# An Antibody Fv on the Chaperone DnaJ: A Study in Molecular Recognition

The target is the molecular chaperone DnaJ, from Bacteria.

Target sequence: MGKYEEITKARKVLGLKEVATLQDIKNRYRELLKEWHPDLSNDNKEIRREKTVEIISAYRALMDYCEQYRFSFSKEEVEKYISPEEMWAKRFGRDPIWGNYSDDEQDEGI

Starting antibody, heavy chain (HC) and light chain (LC): VH: EVQLVESGGGLVQPGGSLRLSCAASGFNLSNGIIHWVRQAPGKGLEWVAAINAEDGFTYYADSVKGRFTISADTSKNTAYLQMNSLRAEDTAVYYCSREDIITGSLVWGQGTLVTVSS VL: DIQMTQSPSSLSASVGDRVTITCRASQDISKWLAWYQQKPGKAPKLLIYSATTLQSGVPSRFSGSRSGTDFTLTISSLQPEDFATYYCQQLADFRGTFGQGTKVEIK

Predicted complex (target, then binder):
Amino acid sequence: MGKYEEITKARKVLGLKEVATLQDIKNRYRELLKEWHPDLSNDNKEIRREKTVEIISAYRALMDYCEQYRFSFSKEEVEKYISPEEMWAKRFGRDPIWGNYSDDEQDEGI
Amino acid sequence: EVQLVESGGGLVQPGGSLRLSCAASGFNLSNGIIHWVRQAPGKGLEWVAAINAEDGFTYYADSVKGRFTISADTSKNTAYLQMNSLRAEDTAVYYCSREDIITGSLVWGQGTLVTVSS
Amino acid sequence: DIQMTQSPSSLSASVGDRVTITCRASQDISKWLAWYQQKPGKAPKLLIYSATTLQSGVPSRFSGSRSGTDFTLTISSLQPEDFATYYCQQLADFRGTFGQGTKVEIK
């Protein structure tokens, strides 16, 4: 029961690609619950409960992974997510020769 | 420091209604599952209802479906159980508990007594 | 519904005995099972969550284990304060159903 195998099983249950946002995980979880929630249909209630257990377990595994994840806040890592517009502004708009500024803190666009 | 406090129990006649509250302090309900669990005198624990406070999905035991409604107000950090068409067999101590979805850990309240009697 | 079959319904044991209580789920519930101790007139006290994780403040003589759909609560050396009723609760589908309980009496 390796961590990779556990996470991969959970990811596939939710139908997620190998990269996903936290919101993608939540959206897939909610979509699957809307489809399989046992109180939404009288058909196949036992199968629906089994699916619900599987979906919830997968969701819990992925959310636990995300909760423990160590995000890097290094300049190198953060700058991977600069928009082209911000990149342009940093090089030409705010340089002392070309107008160099400290950017305002922008919320992450993710 | 972490607490759940139930309130709203009391004596009510058959066919009556009662609303229970479950107020949380020291933690946030928004990513938990809130359960109502009851225990009739001398009996075991019986699960009654649950709500996922984040998405609003609700779950009911067959014995209360259609009569009881669980809800949550995350801005007040409080869950509710609206009990309608009460019957003598609904007489019990009602507990709320909160399950952490990620860890599976739980916090329980101390219970509130509901008596349904003529 | 997921059925939790708890056994035995009651037992008598002496101080110092090893006590084992089992719950069997009617389907796979993963690790999503909790064990409780309840004394008369009190709310249930969480002992074990996620099948095997000991709740903070619970004595280490309590342990939980899982084999497939079979779950076990073990008290390695029974103490006088362990006289109580014990319940399992499955939490796999948020419907939170309980076993019927096991009353442990000190002989």
């Amino acid at each position: 029961m390796g961590k990779y195998e556990e996470i991969t099983k959970a990811r596939k249950v939710l139908g997620l690609k190998e990269v996903a946002t936290l919101q993608d995980i939540k959206n897939r979880y909610r979509e699957l619950l809307k489809e399989w929630h046992p109180d939404l249909s009288n058909d196949n209630k036992e199968i629906r409960r089994e699916k619900t257990v599987e979906i919830i377990s997968a969701y819990r595994a992925l959310m636990d992974y995300c909760e423990q994840y160590r995000f890097s806040f290094s300049k190198e890592e953060v700058e991977k997510y600069i928009s082209p517009e911000e990149m342009w502004a940093k090089r030409f708009g705010r340089d002392p020769i070309w107008g160099n500024y400290s950017d305002d803190e922008q919320d992450e666009g993710i | 420091e972490v607490q759940l406090v139930e309130s709203g129990g009391g004596l009510v006649q058959p066919g009556g209604s009662l609303r229970l509250s479950c107020a949380a302090s020291g933690f946030n309900l928004s990513n938990g599952i809130i359960h109502w669990v009851r225990q009739a005198p001398g009996k075991g624990l019986e699960w009654v209802a649950a709500i996922n406070a984040e998405d609003g999905f609700t779950y009911y035991a067959d014995s209360v479906k259609g009569r009881f409604t669980i809800s949550a107000d995350t801005s007040k950090n409080t869950a509710y159980l609206q009990m309608n068409s009460l019957r003598a067999e609904d007489t019990a101590v009602y507990y709320c508990s909160r399950e952490d979805i990620i860890t599976g850990s739980l916090v329980w309240g101390q219970g509130t007594l509901v008596t349904v009697s003529s | 519904d997921i059925q939790m079959t708890q056994s035995p319904s009651s037992l008598s044991a002496s101080v110092g005995d090893r006590v084992t209580i089992t719950c069997r789920a009617s389907q796979d519930i993963s690790k999503w099972l909790a064990w409780y101790q309840q004394k008369p007139g009190k709310a249930p006290k969480l002992l074990i969550y996620s099948a095997t994780t000991l709740q903070s403040g619970v004595p280490s003589r309590f342990s939980g284990s899982r084999s497939g759909t079979d779950f076990t609560l073990t008290i390695s050396s029974l103490q006088p304060e362990d006289f109580a009723t014990y319940y399992c609760q499955q939490l796999a589908d948020f419907r939170g159903t309980f076993g019927q309980g096991t009353k442990v009496e000190i002989k």

Residues are numbered sequentially along each chain. All structures and binding outcomes here are computed predictions, not experimental findings.

## The CDR-H3 loop

The HC Glu99Gln/HC Ile101Pro/LC Gln55Glu variant — drop; it is predicted to bind the target far worse than the parent, here the starting design. In the parent, HC Glu99 forms a salt bridge with target Arg60, while HC Ile101 sits against target Tyr59 and Arg60 and makes a backbone hydrogen bond to Arg60. LC Gln55 has no steady contact. The variant's placement is too uncertain to read contacts from. Glutamine carries no charge to pair with arginine, which may contribute, but three mutations arrive together. The parent stays.

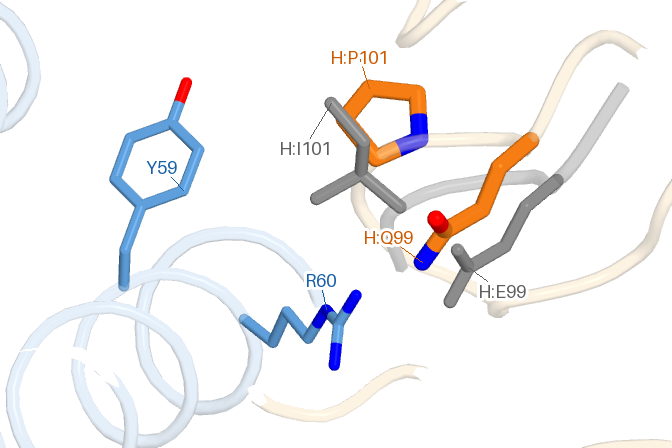
HC Glu99Gln and Ile101Pro beside target Tyr59 and Arg60, with old side chains gray, new ones orange and target residues blue. Each close-up shows one of several predicted models, with close polar atoms joined by dashes; the text counts only contacts that most of the models share.

Variant HC Ile101Pro is annotated as strongly affinity-lowering, again by prediction and against the same parent. This round isolates the proline, and it alone is enough for a large predicted loss. Proline has no backbone NH and restricts the loop, so it probably suits this position poorly. No reliable placement exists to confirm that, and the parent is kept.

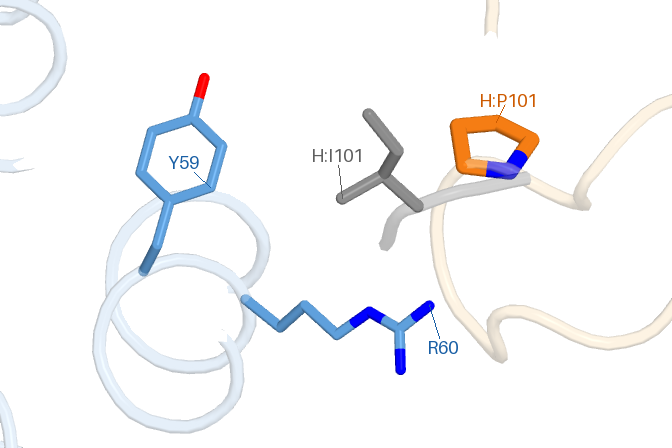
HC Ile101Pro laid onto the earlier design's pose, near target Tyr59 and Arg60.

## The CDR-L3 loop

If we introduce LC Asp93Asn, what we will see is looser binding, according to the model. In the parent, LC Asp93 lies against target Val53. Asparagine is similar in size but loses the negative charge, a possible cost near the basic target residue Arg49. The modelled placement is not dependable enough to test this idea. The parent is unchanged.

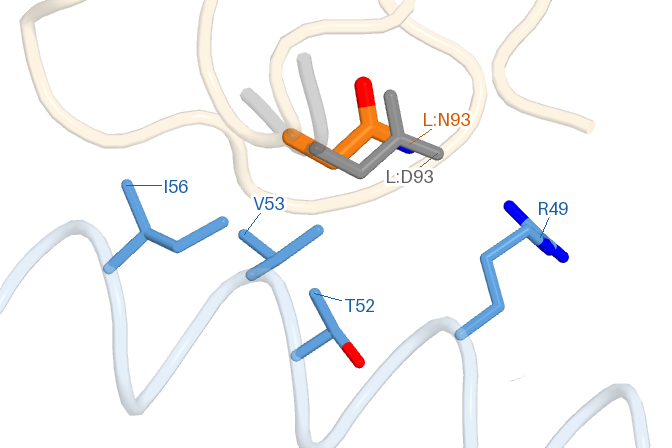
LC Asp93Asn with target Arg49, Thr52, Val53 and Ile56.

mutation: LC Gln27Leu/LC Asp93Asn/LC Arg95Glu | binding call: predicted to be improved relative to the running best. The parent's LC Arg95 sits close to target Arg49, like charge facing like. Its replacement, Glu95, forms a salt bridge with Arg49, and this reversal of charge is the likeliest reason for the gain. Asn93 still rests against target Val53, and residue 27 makes only slight contacts before and after. Asp93Asn alone is predicted to weaken binding, so the benefit appears only in this company; the other two mutations are not separated. This variant becomes the parent.

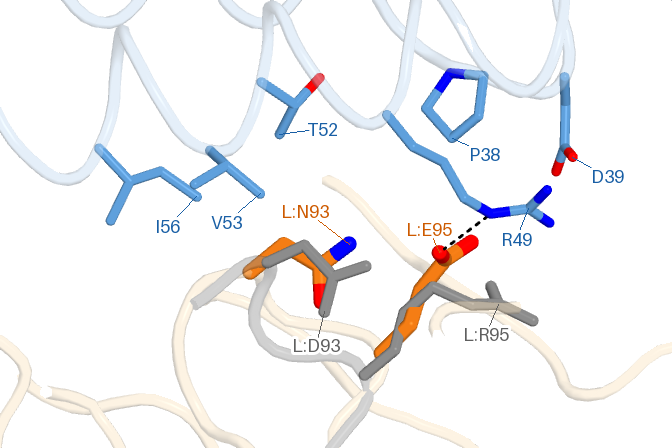
LC Asp93Asn and Arg95Glu with target Pro38, Asp39, Arg49, Thr52, Val53 and Ile56.

## The CDR-H2 loop

Here's what HC Glu54Phe does to this binder: it lowers affinity, by the model's estimate. The parent's Glu54 holds target Arg30 through a salt bridge. Phe54 instead lies against target Leu33, Pro38 and Thr52, and the antibody settles in a different pose. The new contacts apparently do not repay the lost charge pairing. The parent stays.

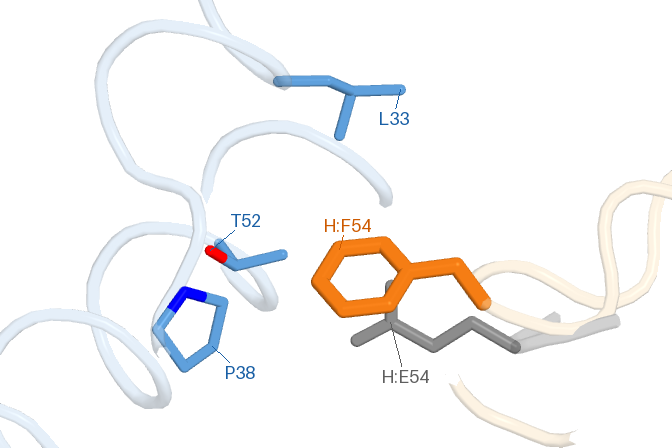
HC Glu54Phe with target Leu33, Pro38 and Thr52, the old binder laid onto the new pose.

Once HC Tyr59Pro is made, the interaction with the target is predicted to be undermined. The parent's Tyr59 stacks its bulk against target His37 and Pro38; Pro59 has no steady contact. The neighbouring HC Thr58 also loses its backbone hydrogen bond to His37. HC Asp55 moves from target Arg30 to a hydrogen bond with Tyr29, and HC Phe57 trades Lys34 for His37. Losing the large aromatic side chain probably outweighs these gains. The parent is retained.

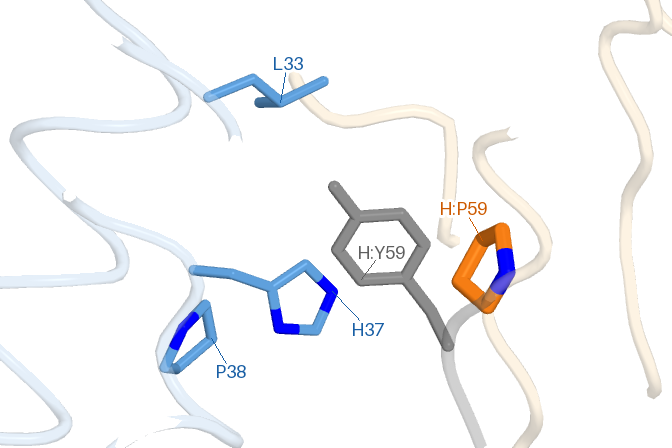
HC Tyr59Pro near target Leu33, His37 and Pro38.

The HC Thr58Tyr/LC Leu91Gln variant — no gain, no loss in predicted binding. Both positions reach the target through their backbones, residue 58 to His37 and residue 91 to Arg60, and both hydrogen bonds persist. That probably explains why the new side chains matter little. Elsewhere, HC Asp55 gains a salt bridge with target Arg30, while HC Ile101 and Ile102 lose contacts with Arg60 and Asp64. The parent is not replaced.

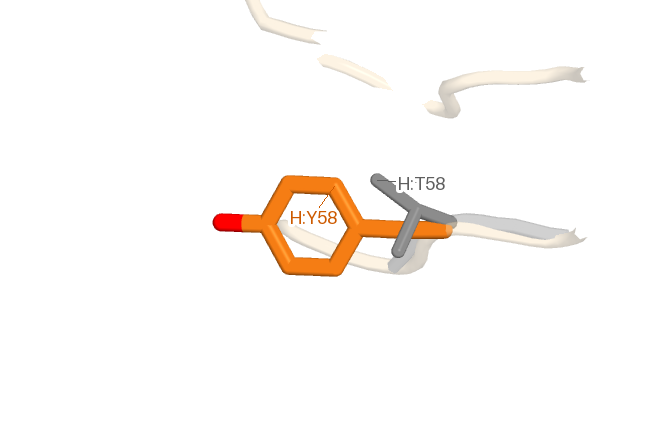
HC Thr58Tyr, with no target residue close enough to be drawn.

## CDR-H3 paired with CDR-L1

Variant HC Glu99Gly/LC Leu27Ile is annotated as strongly affinity-lowering, a computed result. Glu99 bridges to target Arg60 in the parent, and glycine has no side chain with which to do so. LC Leu27 makes only light contact with target Glu46, Glu50 and Val53. The missing charge is the more plausible cause, but the mutations are not separated and the placement is unreliable. The parent stays.

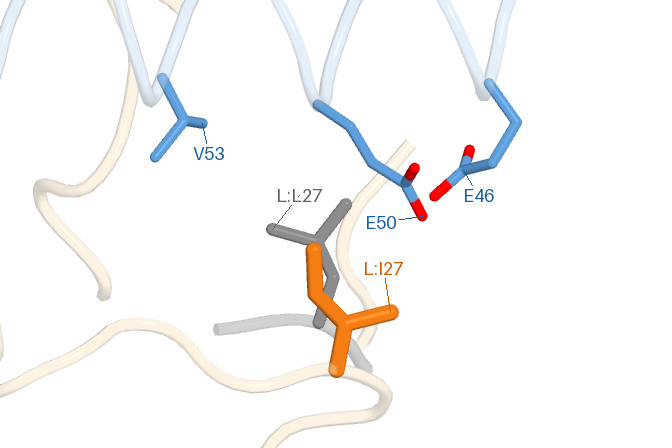
LC Leu27Ile laid onto the earlier design's pose, with target Glu46, Glu50 and Val53.

If we introduce HC Asn52Asp/HC Glu99Asp/LC Leu27Ile, what we will see is much looser binding, as predicted. Yet Asp99 keeps the salt bridge with target Arg60, residue 52 still only brushes Tyr29, and LC Trp32 even gains a hydrogen bond to Ser57. Only the slight contacts of LC residue 27 disappear. The contacts do not explain so large a loss. The parent is kept.

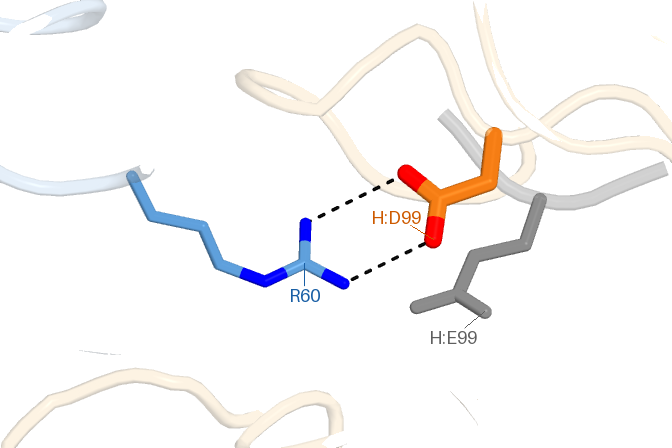
HC Glu99Asp facing target Arg60.

## CDR-H2 and its neighbours

mutation: HC Asp55Tyr/HC Ile102Arg/LC Ala92Trp | binding call: predicted to be greatly weakened relative to the running best. In the parent, Asp55 lies by target Arg30, Ile102 by Met63 and Asp64, and the small LC Ala92 by Val53. Tryptophan is far bulkier than alanine and may not fit there, but no trustworthy pose shows which change does the harm. The parent is unchanged.

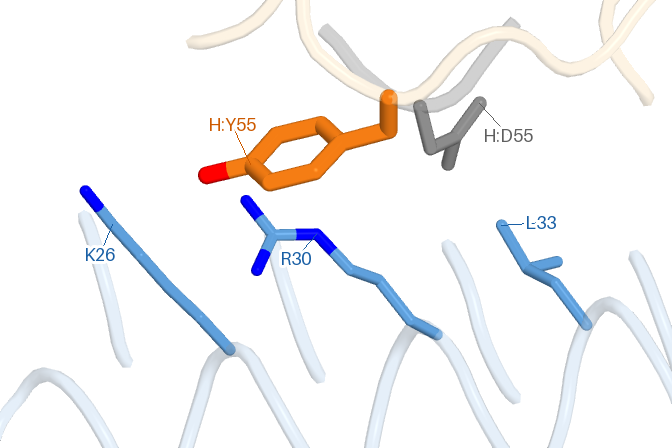
HC Asp55Tyr laid onto the earlier design's pose, with target Lys26, Arg30 and Leu33.

Here's what HC Glu54Trp/HC Phe57Asn does to this binder: it lowers affinity sharply, in the model's prediction. Glu54 is the salt-bridge partner of target Arg30, and Phe57 covers Leu33 and Lys34. The pair removes a charge at one position and an aromatic ring at the other, and either loss could matter. The uncertain placement cannot apportion blame. The parent stays.

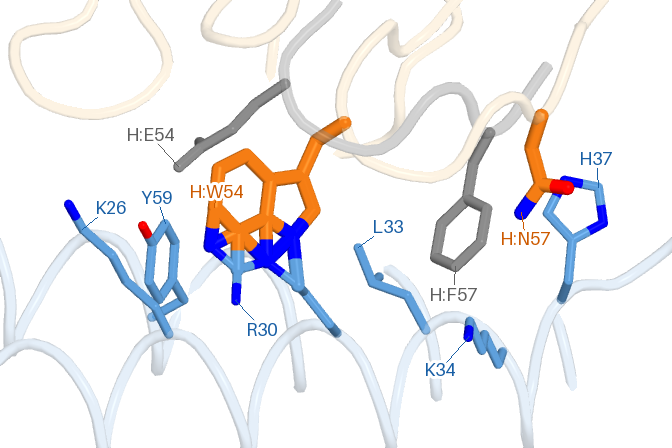
HC Glu54Trp and Phe57Asn with target Lys26, Arg30, Leu33, Lys34, His37 and Tyr59.

## The CDR-L1 loop and surrounding contacts

Once LC Ser30Tyr is made, the interaction with the target is predicted to be strengthened. Ser30 has no steady contact in the parent, whereas Tyr30 lies against target Val53 and Ser57. LC Trp32 also gains a hydrogen bond to Ser57, though HC Ile101 loses its contact with Arg60. The larger aromatic side chain probably helps by covering surface that serine leaves exposed. This variant is the new parent.

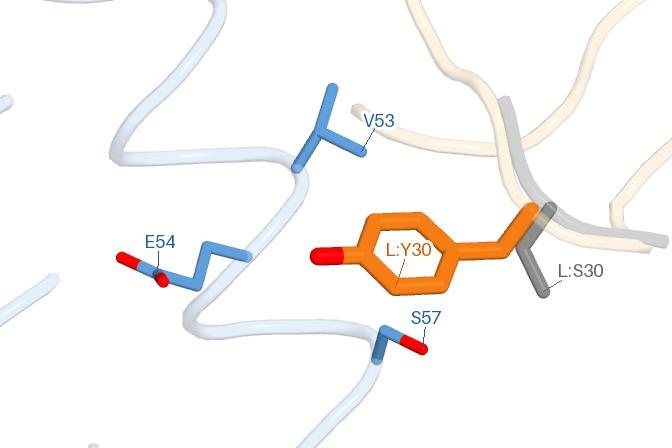
LC Ser30Tyr with target Val53, Glu54 and Ser57.

The HC Phe57Glu variant — drop; it is predicted to bind the target worse. Phe57 rests on target Leu33 and Lys34, while Glu57 only grazes Lys34 and His37. Although glutamate brings a charge suited to lysine, it forms no salt bridge here, and the lost hydrophobic contact likely costs more. LC Trp32 gains contact with Ser57, without rescuing the prediction. The parent stays.

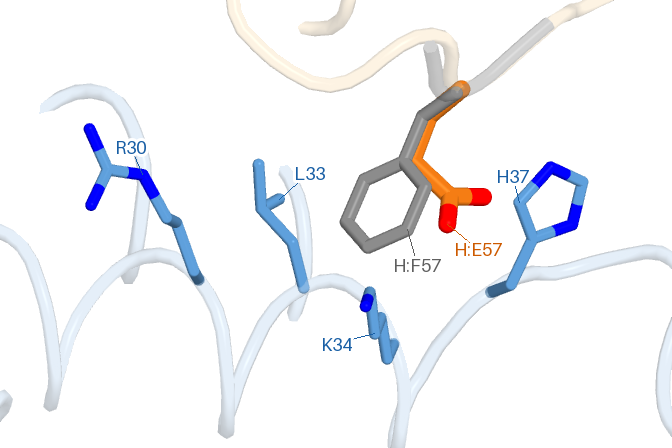
HC Phe57Glu with target Arg30, Leu33, Lys34 and His37.

Variant HC Ile101Asn/LC Leu27Tyr/LC Ala92Trp is annotated as strongly affinity-lowering, once more by prediction. The parent's Ile101 touches target Tyr29 and Tyr59 and keeps its backbone hydrogen bond to Arg60; Ala92 sits on Val53. Polar asparagine and bulky tryptophan are both plausible liabilities, but they are not separated, and no dependable pose is available. The parent is retained.

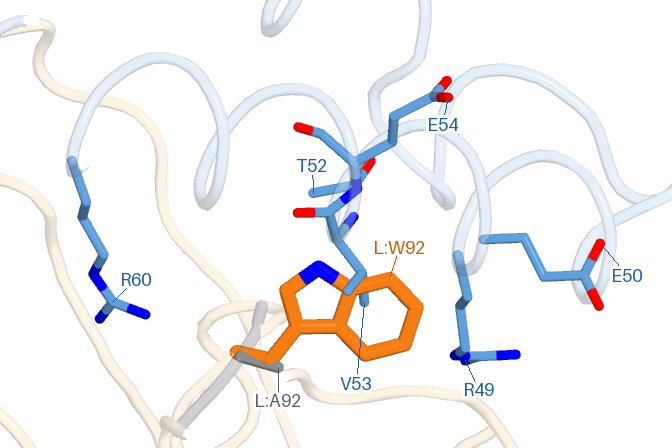
LC Ala92Trp laid onto the earlier design's pose, with target Arg49, Glu50, Thr52, Val53, Glu54 and Arg60.

## CDR-H2 with CDR-L3

If we introduce HC Asp55Phe/LC Leu91Asn, what we will see is tighter binding, in the model's view. Asp55 has only slight contact with target Arg30, whereas Phe55 covers Tyr29, Arg30 and Leu33. Asn91 keeps the backbone hydrogen bond to Arg60 that Leu91 makes. HC Phe57 gains contact with Arg30 and LC Phe94 with Leu33, while LC Asn93 loses Val53. The added aromatic surface is the likeliest reason, though the two mutations are not tested apart. This variant replaces the parent.

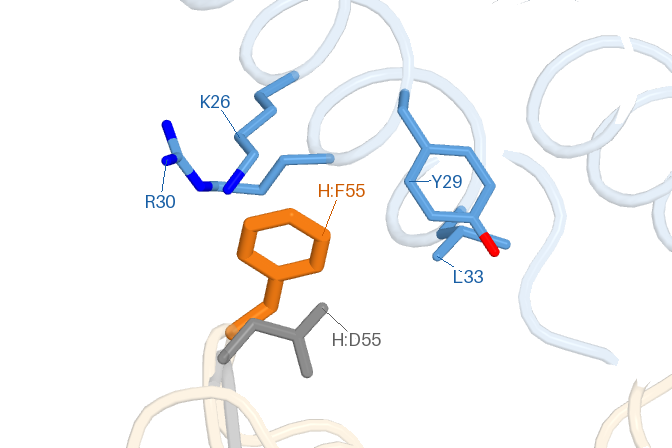
HC Asp55Phe with target Lys26, Tyr29, Arg30 and Leu33.

## The final design

The last variant is the overall best, predicted to bind far better than the starting design.

Final design, heavy and light chains: VH: EVQLVESGGGLVQPGGSLRLSCAASGFNLSNGIIHWVRQAPGKGLEWVAAINAEFGFTYYADSVKGRFTISADTSKNTAYLQMNSLRAEDTAVYYCSREDIITGSLVWGQGTLVTVSS VL: DIQMTQSPSSLSASVGDRVTITCRASLDIYKWLAWYQQKPGKAPKLLIYSATTLQSGVPSRFSGSRSGTDFTLTISSLQPEDFATYYCQQNANFEGTFGQGTKVEIK

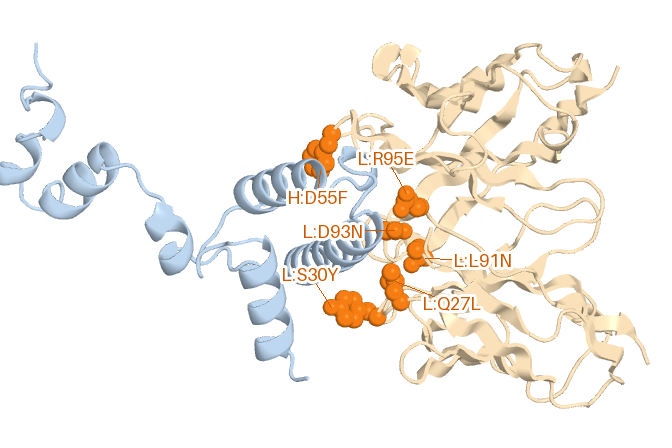
The whole final complex, with the target pale blue, the binder pale orange and the side chains that differ from the start shown as orange spheres.

## What this target wants from a binder

The predictions favor aromatic side chains in CDR-H2: Phe57 and Tyr59 over target Leu33, Lys34, His37 and Pro38, and Phe55 over Tyr29, Arg30 and Leu33. Phe55 is supported only alongside LC Leu91Asn, and a tyrosine there remains unresolved. HC 54 favors glutamate, near Lys26 and Arg30; phenylalanine alone is predicted to be worse.

In CDR-H3, Glu99 is the safest choice opposite Arg60. Glutamine, glycine and aspartate appear only in failing combinations, so none is judged alone. Proline at HC 101 is best avoided.

On the light chain, the predictions favor Tyr30 against Val53 and Ser57, and Glu95 rather than arginine opposite Arg49, although Glu95 is tested only in company. Keeping residue 92 small is prudent: tryptophan fails twice, always with other mutations. Asn93 depends on its context. HC 58 and LC 91 contact the target through their backbones and seem to tolerate side-chain changes.